The target is 2-amino-3-carboxymuconate-6-semialdehyde decarboxylase from Boreoeutheria.

Target sequence: MGRSSEWSKRTAGIQKSVLEKWTKQAKPQDTLDLCQLLNNNLAATVANHPRRFVGLGTLPMQAPELAVKEMERCVKELGFPGVQIGSHINEWDLNARELFPFYAVAEKLNCSLFVHPWDMQMDGRMAKYWLPWLVGMPAETTTAICSMIMGGVFEKFPKLKVSVCPGQSNQPKEIPWFLLHRLLGS

Starting minibinder sequence: EDFDFDDNTYPLETKIFRQNGKLTSITEFMGYDDDDDDDFDDFEVKYIVVFIIDNGELTTDIYDADEFR

All structures and outcomes described here are computed predictions, unverified by measurement.

## Candidate 1

If L23Q is introduced, binding is predicted to suffer. Binder Leu23, on strand 2, rests against target Trp22 and Asp30, whereas the glutamine variant cannot be placed reliably. A polar amide probably covers the indole ring less well than leucine does. The starting design remains the baseline.

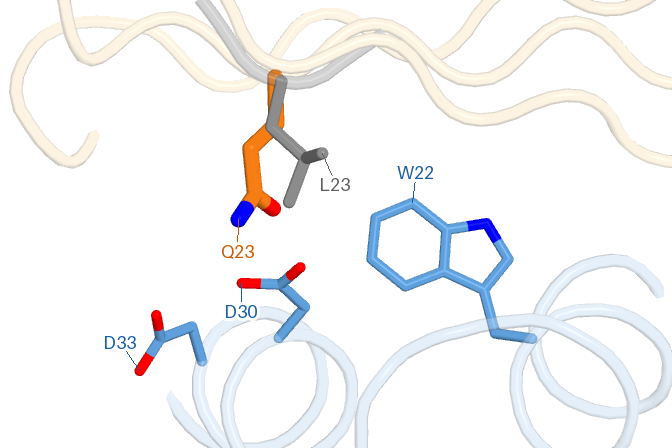
L23Q overlaid on the baseline pose, with the old side chain gray, the new one orange and target Trp22, Asp30 and Asp33 blue. Only one of the repeated predictions is pictured each time, with dashes for its possible hydrogen bonds; the text counts only contacts that most of the models share.

## Candidate 2

Judged against the baseline, F29A+V49T+I53R has a looser predicted hold. Binder Phe29 (strand 2) and Val49 (strand 3) both cover target Ile14 and Val18, while binder Ile53 (strand 3) meets target Trp22, Leu34 and Leu37. No dependable pose emerges. Losing a ring, adding a hydroxyl or introducing a charge could each disrupt this hydrophobic packing.

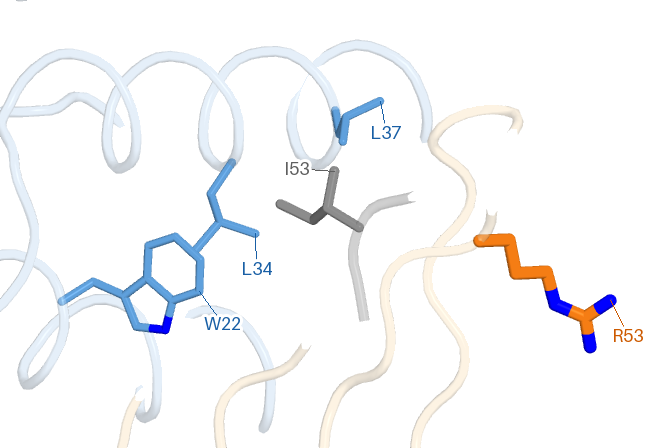
I53R overlaid on the baseline pose, with target Trp22, Leu34 and Leu37.

## Candidate 3

Under F51M, predicted affinity rises sharply. On binder strand 3, methionine keeps phenylalanine's partners, target Gln15, Val18 and Leu34, but the pose shifts. Binder Tyr47 replaces binder Ile62 against target Ile14, and binder Asp61 gains a salt bridge to target Arg3. The slimmer, flexible side chain may let the strands settle better against the helices. This becomes the baseline.

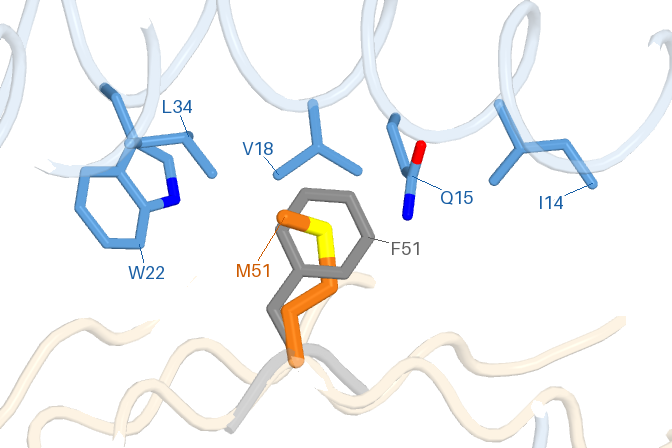
F51M with target Ile14, Gln15, Val18, Trp22 and Leu34.

## Candidate 4

If F40L is introduced, the model predicts severe impairment. Phe40, in a binder loop, lies against target loop residues Ala127 and Tyr129; with leucine, the binder's placement is uncertain. Hydrophobicity alone seems insufficient here, and a flat aromatic ring may be needed.

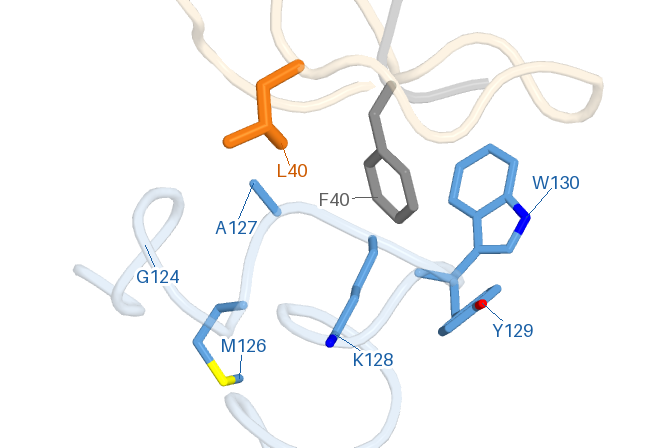
F40L overlaid on the baseline pose, near target Ala127, Lys128, Tyr129 and Trp130.

## Candidate 5

Relative to the baseline, F3H+F40R+T60D has a much looser computed hold, with no credible pose. Binder loop residue Phe3 has no stable contact to lose, but the ring at binder position 40 is removed again. Binder Thr60, on strand 4, pairs its backbone with target Ser4, touches Thr11 and hydrogen-bonds to Gln15. Either new charge could be disruptive, and their effects cannot be separated.

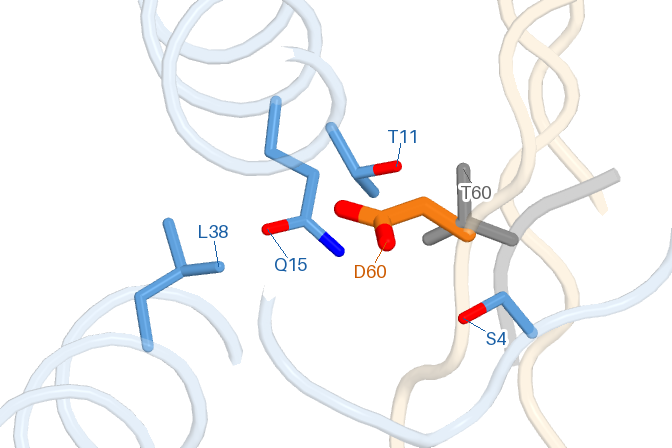
T60D overlaid on the baseline pose, with target Ser4, Thr11, Gln15 and Leu38.

## Candidate 6

Under Y10F, predicted affinity holds roughly steady. Binder residue 10, on strand 1, loses its hydrogen bond to target Glu20 but stays against Met122 and Trp133. The pose shifts, and binder Asp61 loses its salt bridge to target Arg3. The hydroxyl appears dispensable, but the baseline is unchanged.

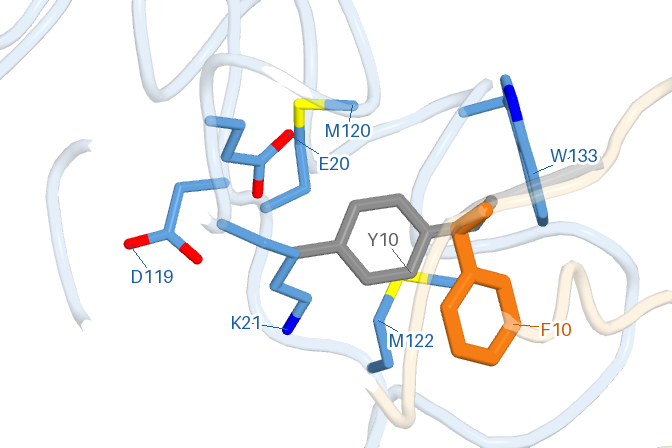
Y10F with target Glu20, Lys21, Met122 and Trp133.

## Candidate 7

If F40Y+T60I+Y63F is introduced, binding is expected to weaken greatly, and the new contacts cannot be resolved. Binder residue 40 gains a hydroxyl, while strand 4 loses those of Thr60 and Tyr63, the latter a neighbor of target Met1. Isoleucine's side chain cannot hydrogen-bond to target Gln15, a plausible cost that this combination does not isolate.

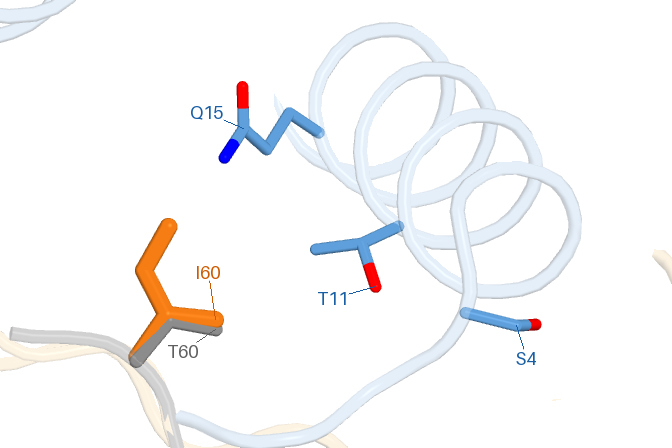
T60I with target Ser4, Thr11 and Gln15.

## Candidate 8

Compared with the baseline, T9S+D33Y+D34N is predicted to hold far more loosely. All three positions lie in binder loops: Thr9 only grazes target Trp133, and binder Asp33 and Asp34 scarcely reach target Trp130. The variant has no reliable pose, and these marginal contacts do not explain so large a loss.

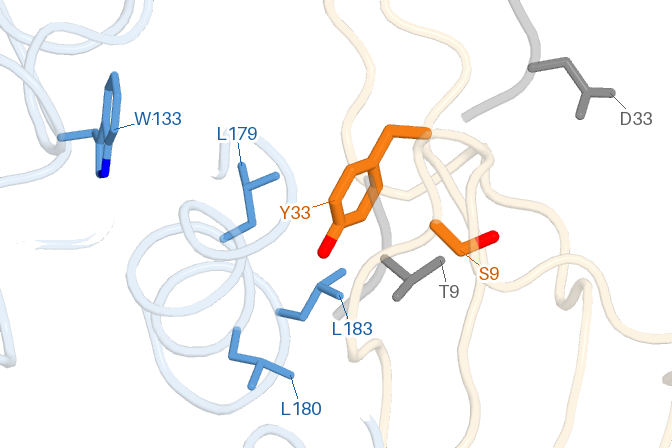
T9S and D33Y with target Trp133, Leu179, Leu180 and Leu183.

## Candidate 9

Under F29L+Y32R+D39E, computed affinity falls steeply, leaving the pose undetermined. On binder strand 2, Phe29 covers target Ile14, Ser17 and Val18, and binder Tyr32 leans on target Trp130. Binder loop residue Asp39 has no lasting partner. Removing two interface rings is a likelier cause than lengthening the acid.

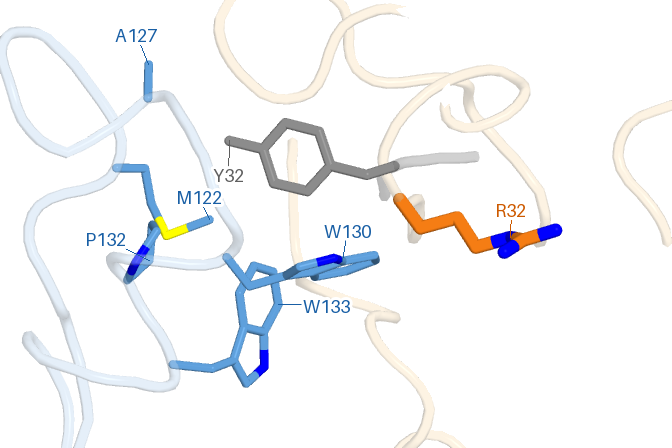
Y32R overlaid on the baseline pose, near target Ala127, Trp130 and Trp133.

## Candidate 10

If E1K+I16R+G56E is introduced, the prediction is a major impairment with no convincing pose. In the binder's loops, Glu1 makes no consistent contact and Gly56 only brushes target Leu37. Binder Ile16, on strand 1, nestles among target Trp22, Gln25 and Ala26, so a long, charged arginine there is the leading suspect.

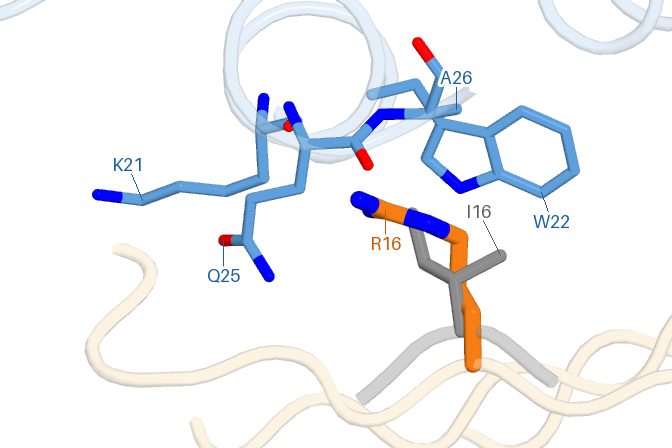
I16R overlaid on the baseline pose, with target Lys21, Trp22, Gln25 and Ala26.

## Candidate 11

Against the baseline, L12Y+F29K+I53F has a far weaker modelled grip and cannot be positioned with confidence. Binder Leu12, on strand 1, hardly reaches target Lys21. Binder Lys29 would bring charge to target Ile14 and Val18, and binder Phe53 might crowd target Trp22, Leu34 and Leu37. Either could contribute.

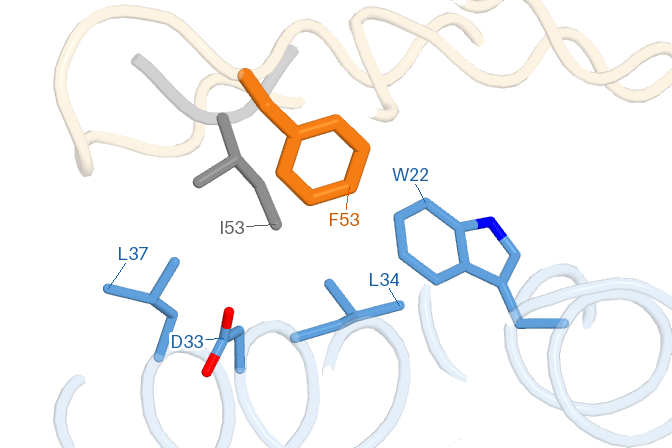
I53F overlaid on the baseline pose, with target Trp22, Asp33, Leu34 and Leu37.

## Candidate 12

Under E1S+Y10F+F40Y, predicted affinity goes up. Binder residue 1 still has no steady partner. Binder Phe10 keeps target Met122 and Trp133 but gives up the Glu20 hydrogen bond. The pose shifts, binder Asp61 parts from target Arg3, and binder residue 40 trades target Ala127 and Tyr129 for Trp130, Arg182 and Leu183.

Because Y10F alone is about neutral, the new packing of binder Tyr40 is a plausible but unproven source of the gain. Tyrosine is evidently tolerated here, which points to the strand 4 mutations in candidate 7. All three mutations join F51M in the baseline.

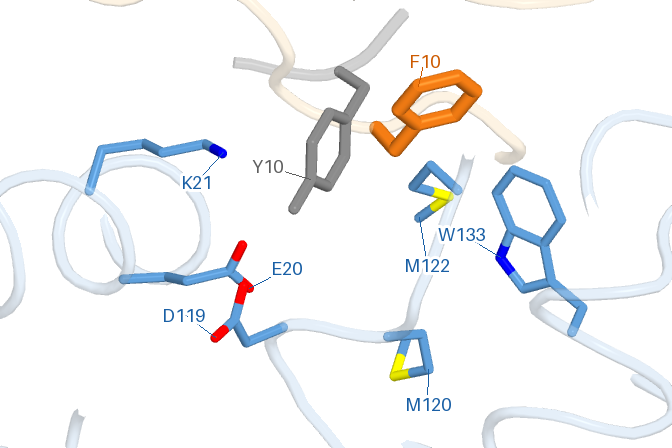
Y10F in this candidate, with target Glu20, Lys21, Met122 and Trp133.

## Candidate 13

If F29Y is introduced, predicted binding deteriorates sharply. Binder Phe29 sits on target Ile14, Ser17 and Val18, and one added hydroxyl leaves no trustworthy pose. Every replacement tried here accompanies a loss, suggesting that this helical patch suits a large, wholly nonpolar ring.

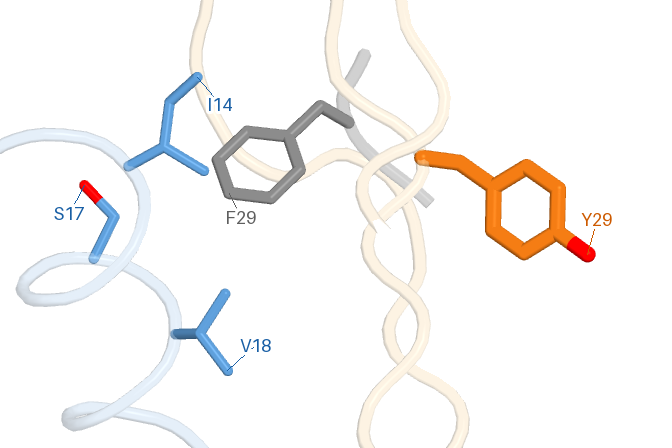
F29Y overlaid on the baseline pose, with target Ile14, Ser17 and Val18.

## Candidate 14

Judged against the baseline, N8M+L12G+E57K has a firmer predicted hold. In a binder loop, Asn8 contacts target Trp130 and Phe178; methionine instead meets Trp130 and Trp133, rings that suit its polarizable thioether. Binder Gly12 makes a backbone hydrogen bond to target Lys21, which leucine only skims. Binder residue 57, on strand 4, stays in marginal contact with target Leu37.

Elsewhere, binder Phe5 gains target Trp130 and Leu134, and binder Tyr32 hydrogen-bonds to the backbone of target Ala127. Fuller coverage of the tryptophans may explain the gain, though no mutation is tested alone. All three are carried forward.

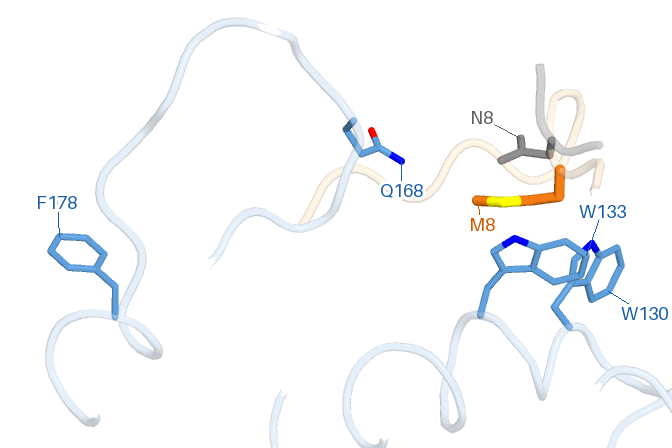
N8M with target Trp130, Trp133, Gln168 and Phe178.

## Candidate 15

Under L58H, modelled affinity drops greatly. Binder Leu58, on strand 4, fits against target Leu34, Leu37 and Leu38. Histidine keeps only Leu37 and adds a hydrogen bond to target Asn41, which apparently cannot repay the lost hydrophobic packing. The baseline keeps leucine.

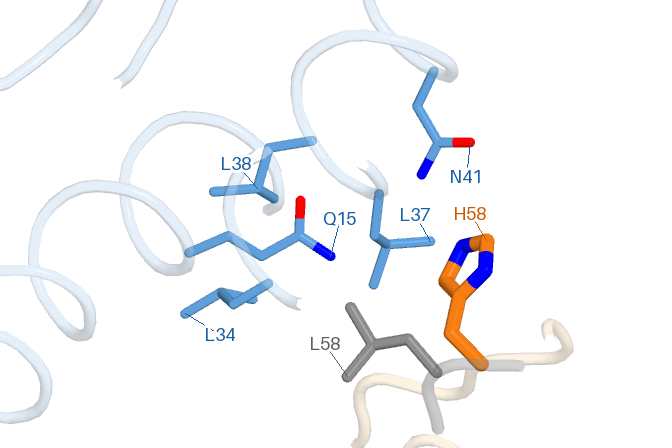
L58H with target Gln15, Leu34, Leu37, Leu38 and Asn41.

## Final design

Candidate 14 is the best overall, carrying E1S+N8M+Y10F+L12G+F40Y+F51M+E57K. Its interface is modelled with confidence, and its predicted binding is far stronger than the starting design's.

Final sequence: SDFDFDDMTFPGETKIFRQNGKLTSITEFMGYDDDDDDDYDDFEVKYIVVMIIDNGKLTTDIYDADEFR

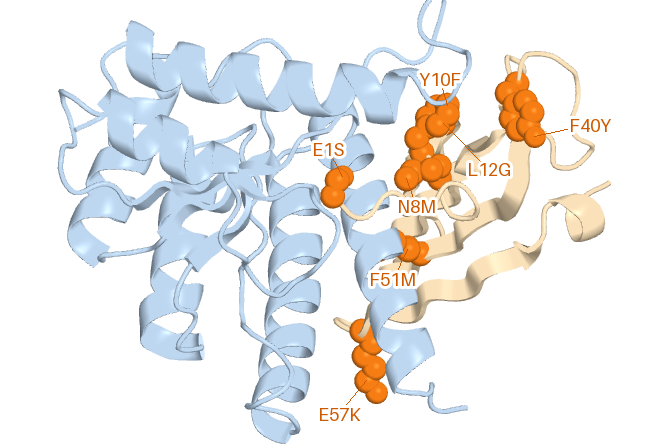
The final complex, with the target pale blue, the binder pale orange and side chains that differ from the start as orange spheres.

## What the predictions favor

Against the target's helices, the predictions favor nonpolar binder side chains: Phe29 and Val49 over target Ile14 and Val18, Ile16 and Leu23 around target Trp22, and Ile53 and Leu58 on the target's leucine cluster. Flexible Met51 in the binder gives the only gain traced to a single mutation.

Around target Met122, Trp130 and Trp133, they favor aromatic rings at binder positions 10, 32 and 40, and possibly methionine at 8. The best design also retains hydrogen bonds from binder Gly12, Thr14, Ser25 and Thr60, and a salt bridge from binder Arg18 to target Asp30, though none is tested separately.

The predictions disfavor leucine at binder position 40 and polar or charged groups within the hydrophobic face, even a single hydroxyl at position 29 or a histidine that gains a hydrogen bond at position 58.